Student: The target is an NADPH-dependent FMN reductase-like domain-containing protein from Lactobacillales, and the binder is a nanobody, numbered sequentially rather than by an antibody scheme.

Target: MKIAGIVGSLNSHSISRKVLMESKKYFSEDVELSEIEYSDLPLFNVDKEFPRPKSIERIMSEINASDGIVIVMPEYNLSMPGVLKNLLDWVSRPTVQGAPKPILDKPILVITTSAGVSGGMVPQEQIRSVLNYLGAHVLSQPRISFANIYNKLDGNGNLAFDETSATFYDATVKAFEVFVERFHK

Starting binder: QVQLVESGGGSVQAGGSLRLSCVASGDTLNIEMIGWFRQAPGKEREGVAALLVGVDFPYYADSVKGRFTVSLDNAKNTVYLQMNSLKPEDTALYYCAAYKLYVSDGGYGDGKYYWGQGTQVTVSA

Predicted complex (target, then binder):
Amino acid sequence: MKIAGIVGSLNSHSISRKVLMESKKYFSEDVELSEIEYSDLPLFNVDKEFPRPKSIERIMSEINASDGIVIVMPEYNLSMPGVLKNLLDWVSRPTVQGAPKPILDKPILVITTSAGVSGGMVPQEQIRSVLNYLGAHVLSQPRISFANIYNKLDGNGNLAFDETSATFYDATVKAFEVFVERFHK
Amino acid sequence: QVQLVESGGGSVQAGGSLRLSCVASGDTLNIEMIGWFRQAPGKEREGVAALLVGVDFPYYADSVKGRFTVSLDNAKNTVYLQMNSLKPEDTALYYCAAYKLYVSDGGYGDGKYYWGQGTQVTVSA
């Protein structure tokens, strides 16, 4: 089973990336988790959609090769980050030659984080609406989020979930593995 | 506020069984997950089992797989932990915790987890 990770913030010390990497502890040993890099993706502009940038060709190939996707994003201004929305705008476009959109029918786990108390509950619902429109299959429950995320870092800036967060995250990842299997027969 | 009350703890010999209950009351709408945790004297608290309430999906720690069963009462707001083939290593104070995405009592963030007071399980050799 191959799982692609998409991190909604591009900064080098992204907490969302640390949350994504934490999931490696909970996935079965035969699951390969790899992050899709997309910092080289230009802003979407219909006037510049063609010729297609090499960056989007790579990203679409990585999505197409995956059995499922985990998206981890912070809450930016009660919303998903602009860089993540830009990625979704690109992967929504039909390919040249009428190839299937890679996001169509993909099983997806959505995870949100926030610095404050919300845990990203508003962007959680917003991104689910977008992904549903694009024909992806988002794990409907649980809707997992991590509020006050800076309080979950140790003194070295590493993610250090308490047992409560770890247990519920593990349970979510296990549910996601079962969900992904429903689409690969 | 969500209030969680555990019950069903007690003393039992190794190989015996106990059934723990977690009754949730108050603002119980949109509880996403309920989990069972335990803490033995001098040890760190550990996760034991969880139930993803909306889809009735059970999760178990490796140490209890095949021996413990988590379930939801259809009369609602009660989650059970059936503990079979108990071992002395299962001796601990057992806690119930609930996770909600939305809170209606003005709290957010880490206030998304609600805890019971715990029930003692003692397994003698």

Where is the site?

Tutor: It spans the target's loops and helices around V117 to E125, Q141 to K152 and E163 to V178. All structures and binding changes here are computed predictions, not observations.

Student: The first trial is Y102->K in CDR3. The starting design has no reliable pose, so Y102's contacts are unknown. Is this a better binder?

Tutor: No, it is predicted to be poorer. The variant has no dependable pose either, so contacts cannot explain why. The starting design remains the current lead.

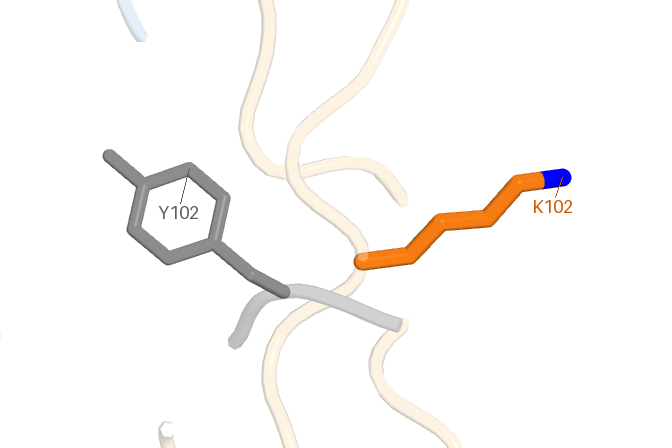
Y102->K, with the old side chain gray and the new one orange; target residues, blue in close-ups, are too distant to be drawn. Only one of the repeated predictions is pictured each time, with dashes for its possible hydrogen bonds; the text counts only contacts that most of the models share.

Student: Does L101->Y, next door and also without known contacts, improve affinity?

Tutor: Yes, predicted affinity improves greatly, making this the current lead. A well-defined pose appears, with Y101 lying against target M121, E125 and R143 and hydrogen-bonding to E125 and the M121 backbone. Tyrosine probably anchors the loop by combining a broad ring with a hydroxyl, both of which leucine lacks.

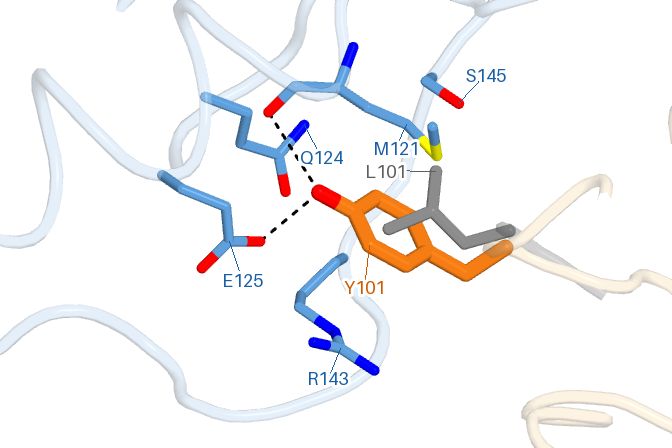
L101->Y beside target M121, E125 and R143.

Student: In CDR2, L52 rests on target P142 and A171. Does L52->N tighten or loosen the complex?

Tutor: It loosens the modelled complex sharply, and the pose becomes uncertain. A polar amide is probably a poor match for those nonpolar side chains.

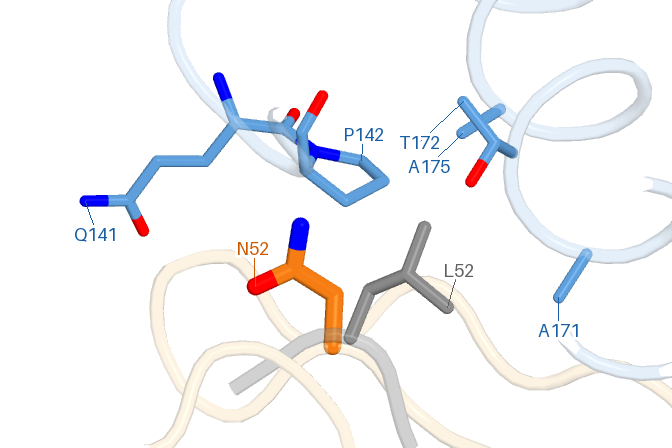
L52->N near target Q141, P142 and A171.

Student: Is Y101->V tolerated, replacing the ring that meets target M121, E125 and R143?

Tutor: No, much of the predicted affinity is lost, along with any reliable pose. Valine, like the original leucine, is aliphatic, which suggests that hydrophobicity alone is insufficient here.

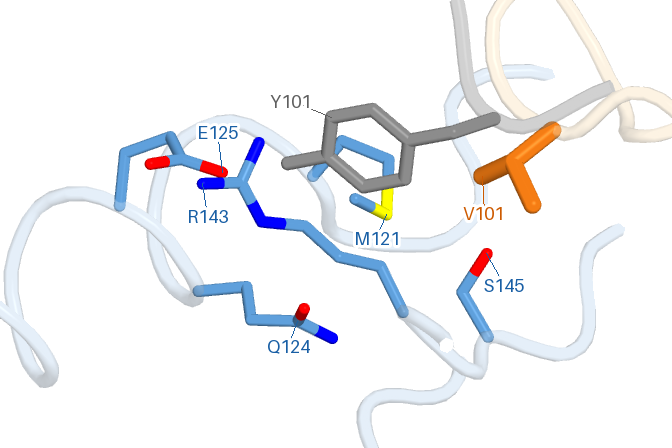
Y101->V with target M121, E125 and R143.

Student: F57 in CDR2 lies against target K174, A175 and V178. Weaker or stronger with F57->V?

Tutor: Much weaker, in the prediction. Valine keeps A175 and V178 but misses K174. Elsewhere, binder E32 loses contact with target Q141, and binder Y101 and K112 lose hydrogen bonds to target E125 and S118, respectively. The larger ring may help seat the whole binder.

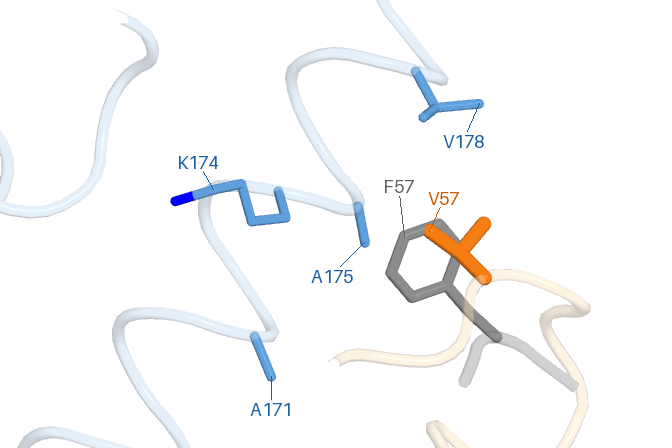
F57->V beside target K174, A175 and V178.

Student: G35 in CDR1 only grazes target F168. How would G35->S change the interaction?

Tutor: It is expected to weaken it greatly. Serine presses against F168, while binder A50 loses its contact with that ring. Glycine probably leaves room that even a small side chain intrudes on.

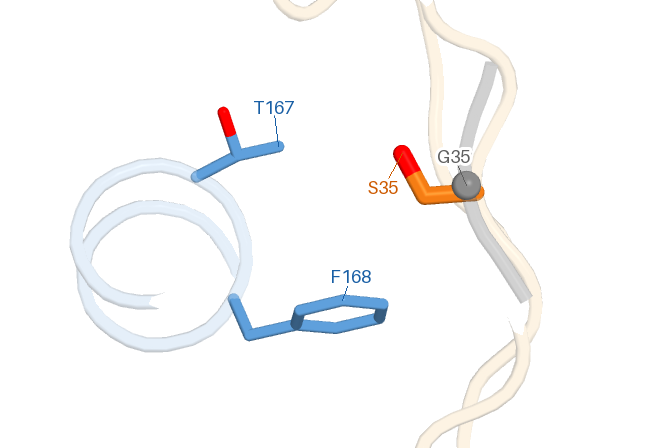
G35->S near target T167 and F168.

Student: Y113 in CDR3 sits against target T164 and F168. Does Y113->G give a better binder than the current lead?

Tutor: No, a far poorer one is predicted. Glycine just brushes T164, and the pose moves. Binder E32 and M33 leave target Q141 to R143 for F168 and T167, breaking a salt bridge to R143. The tyrosine ring seems to hold the binder in register.

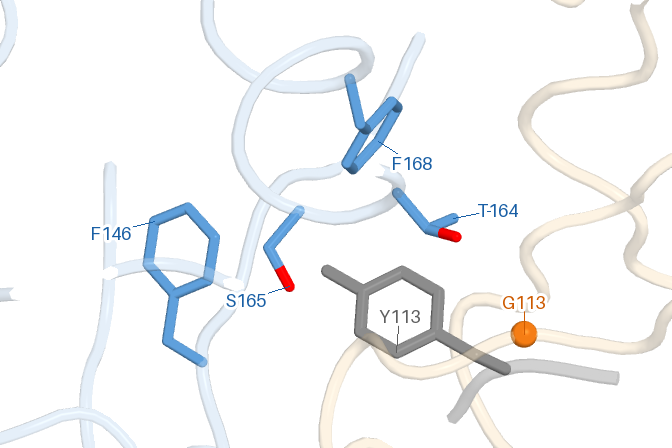
Y113->G with target T164, S165 and F168.

Student: G54 in CDR2 scarcely reaches target Q141. Does G54->Q improve affinity?

Tutor: Yes, computed affinity improves, and the substitution joins Y101 in the current lead. Q54 now lies against target Q141. That added surface plausibly outweighs the contact binder L52 loses with target A171.

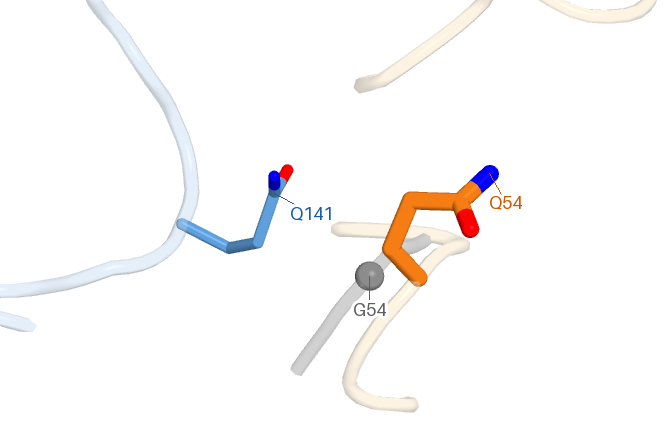
G54->Q beside target Q141.

Student: In this lead, Y113 still meets target T164 and F168 and also hydrogen-bonds to S165. Does Y113->G tighten or loosen this complex?

Tutor: It loosens the modelled complex. Glycine again keeps only a glancing contact with T164, and the binder slides, costing its E32 both a salt bridge and a backbone hydrogen bond with target R143. Q54 apparently cannot make up for the missing ring.

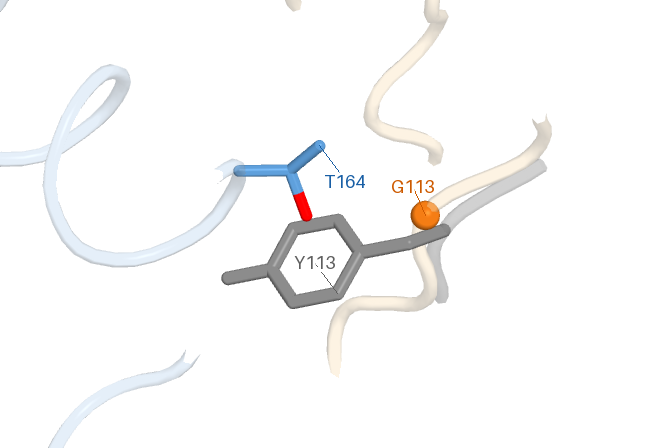
Y113->G near target T164, with the old binder overlaid on the new pose.

Student: A50 in CDR2 touches target F168. Is A50->D tolerated?

Tutor: No, predicted affinity falls steeply, and no trustworthy pose remains. Burying a carboxylate against a phenyl ring probably strips away its water with little in return.

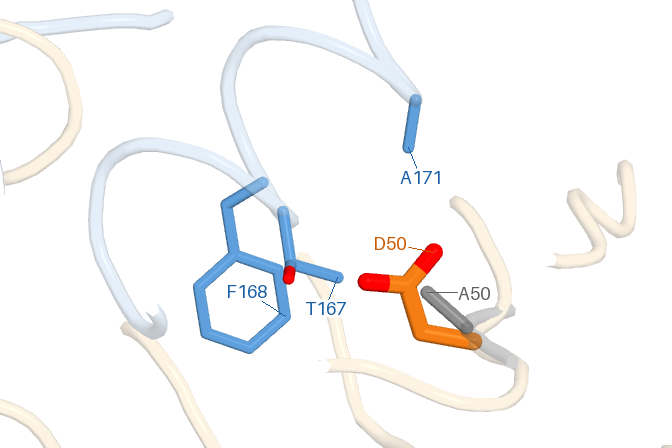
A50->D overlaid on the earlier pose, near target T167, F168 and A171.

Student: Back to binder F57, which covers target K174, A175 and V178. Weaker or stronger with F57->N?

Tutor: Far weaker by prediction, with no settled pose. Valine at least keeps some nonpolar contact, so the two trials suggest that this stretch of helix favors both size and hydrophobicity.

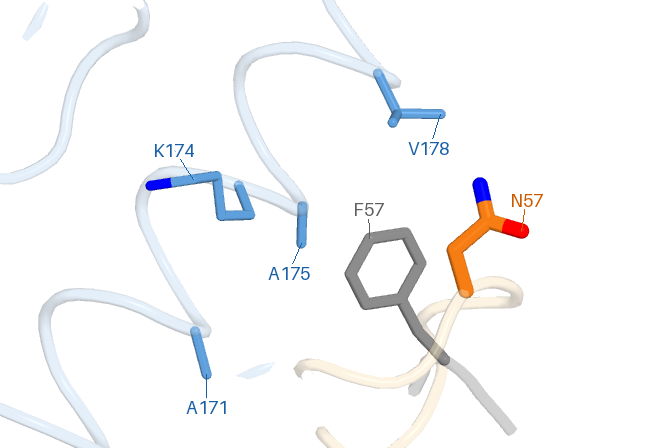
F57->N overlaid on the earlier pose, beside target K174, A175 and V178.

Student: How would Y113->N change the interaction, given the tyrosine's contacts with target T164, S165 and F168?

Tutor: It is predicted to weaken it greatly. N113 touches target T164 and hydrogen-bonds to it and D162, and binder W115 gains contact with target E163, but position 113 no longer engages F168 or S165. As with glycine, losing the ring is the likely cost, and new hydrogen bonds do not appear to repay it.

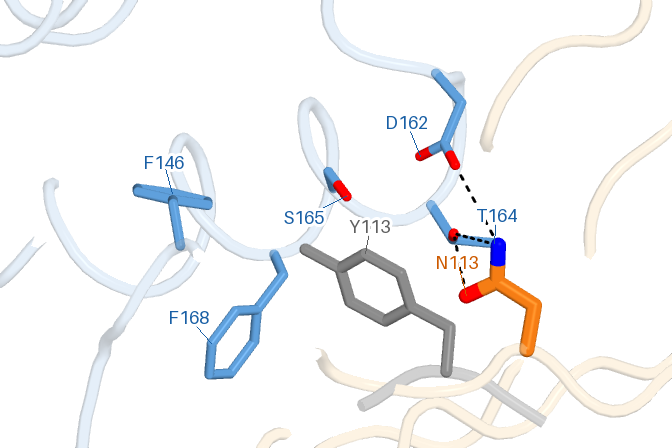
Y113->N among target D162, T164, S165 and F168.

Student: Binder L52 now rests only on target P142. Does L52->I give a better binder?

Tutor: Yes, it is predicted to bind better and becomes the current lead. I52 keeps P142 and adds target Q141. Unlike asparagine, isoleucine stays nonpolar, and branching nearer the backbone probably fits this loop better than leucine's shape does.

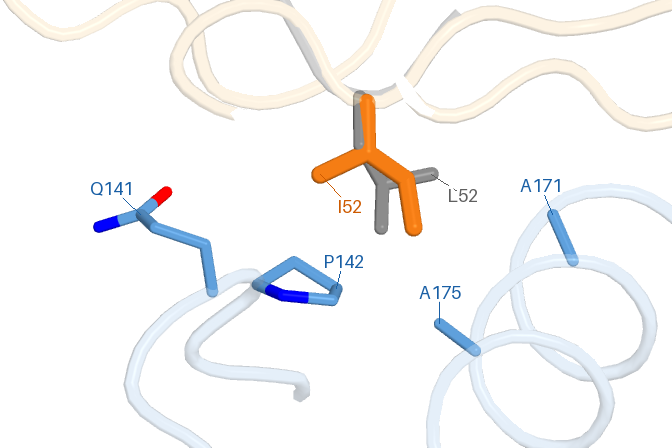
L52->I beside target Q141 and P142.

Student: Y99 in CDR3 touches target F168 and hydrogen-bonds to the S145 side chain and the backbone of R143 and S145. Does Y99->L improve affinity?

Tutor: No, computed affinity drops sharply. Leucine retains the F168 contact but makes none of those hydrogen bonds, so the tyrosine's link to the target loop probably matters greatly.

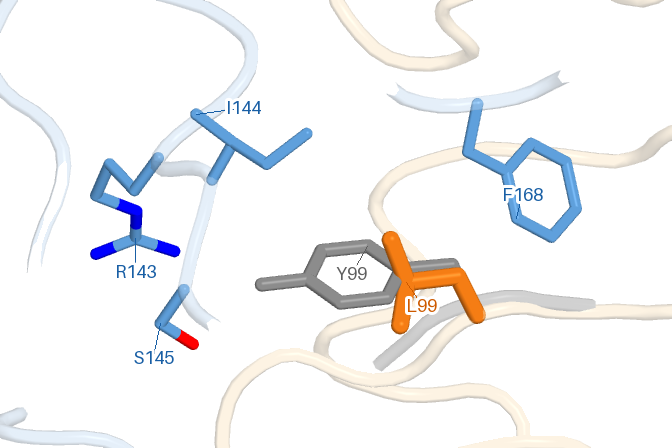
Y99->L with target R143, S145 and F168.

Student: D110 in CDR3 forms a salt bridge with target K152. Does D110->I tighten or loosen the complex?

Tutor: It loosens the modelled complex a great deal. Isoleucine finds target V117, S118 and A147, but the salt bridge is gone. Binder K112 also loses its hydrogen bonds to target S118 and S145, and binder Y101 sits less snugly on target E125. The charge pair may position much of CDR3.

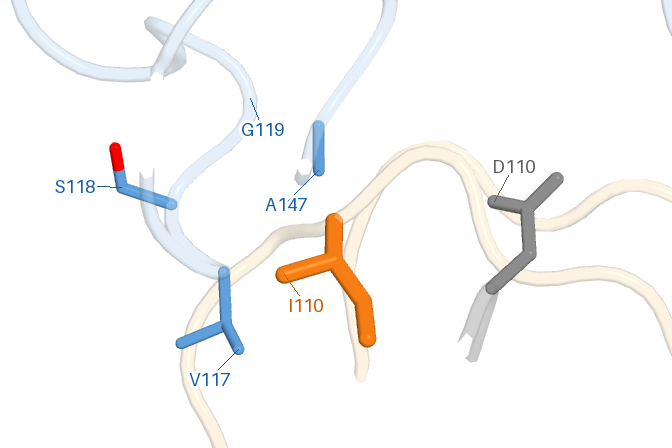
D110->I near target V117, S118 and A147, with the old binder overlaid on the new pose.

Student: G111 in CDR3 only skims target N148. Is G111->Q tolerated?

Tutor: Yes, with predicted affinity about unchanged, though it is not carried forward. Q111 makes no lasting target contact and presumably faces solvent.

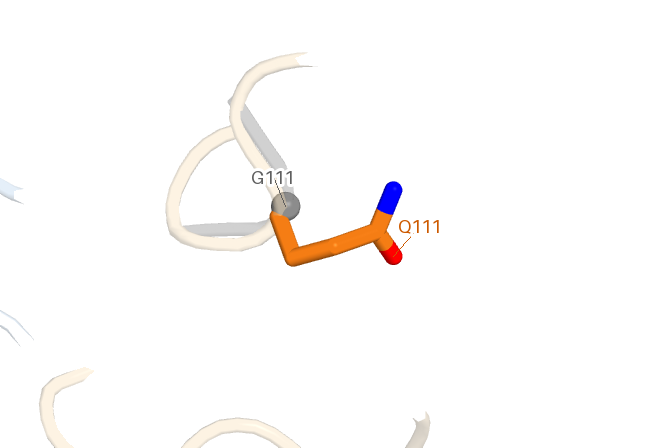
G111->Q, with no target residue close enough to be drawn.

Student: Which design is best overall?

Tutor: The one carrying L101->Y + G54->Q + L52->I. It is predicted to bind far better than the start, and its interface is modelled with confidence.

Final binder: QVQLVESGGGSVQAGGSLRLSCVASGDTLNIEMIGWFRQAPGKEREGVAALIVQVDFPYYADSVKGRFTVSLDNAKNTVYLQMNSLKPEDTALYYCAAYKYYVSDGGYGDGKYYWGQGTQVTVSA

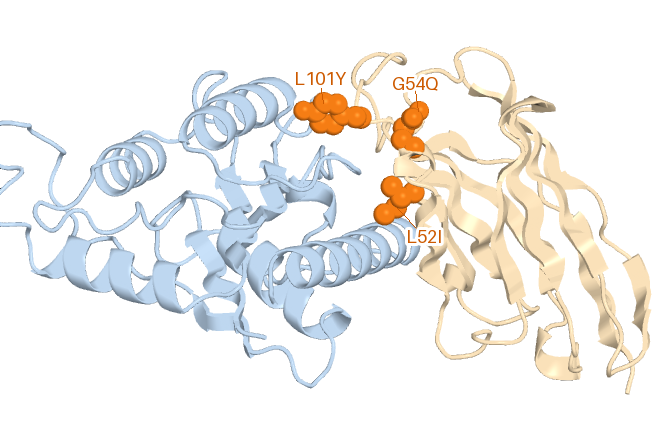
The whole final complex, with the target pale blue, the binder pale orange and the side chains changed by L101->Y + G54->Q + L52->I as orange spheres.

Student: What does this target want from a binder?

Tutor: The predictions favor CDR3 tyrosines that offer both a ring and hydrogen bonds: Y101 at target M121 and E125, Y99 at target R143, S145 and F168, and Y113 at target T164, S165 and F168. They also favor an acidic residue at binder 110, facing target K152. In CDR2, they favor a large hydrophobic ring at 57 against target K174, A175 and V178, isoleucine at 52 against target Q141 and P142, and glutamine at 54 beside Q141.

Around target F168, they favor keeping binder G35 and A50 tiny and nonpolar. They disfavor asparagine on the nonpolar contacts at binder 52 and 57, shrinking the aromatic anchors, and trading the salt bridge for hydrophobic contact. A new contact seems to help only when the existing anchors stay in place.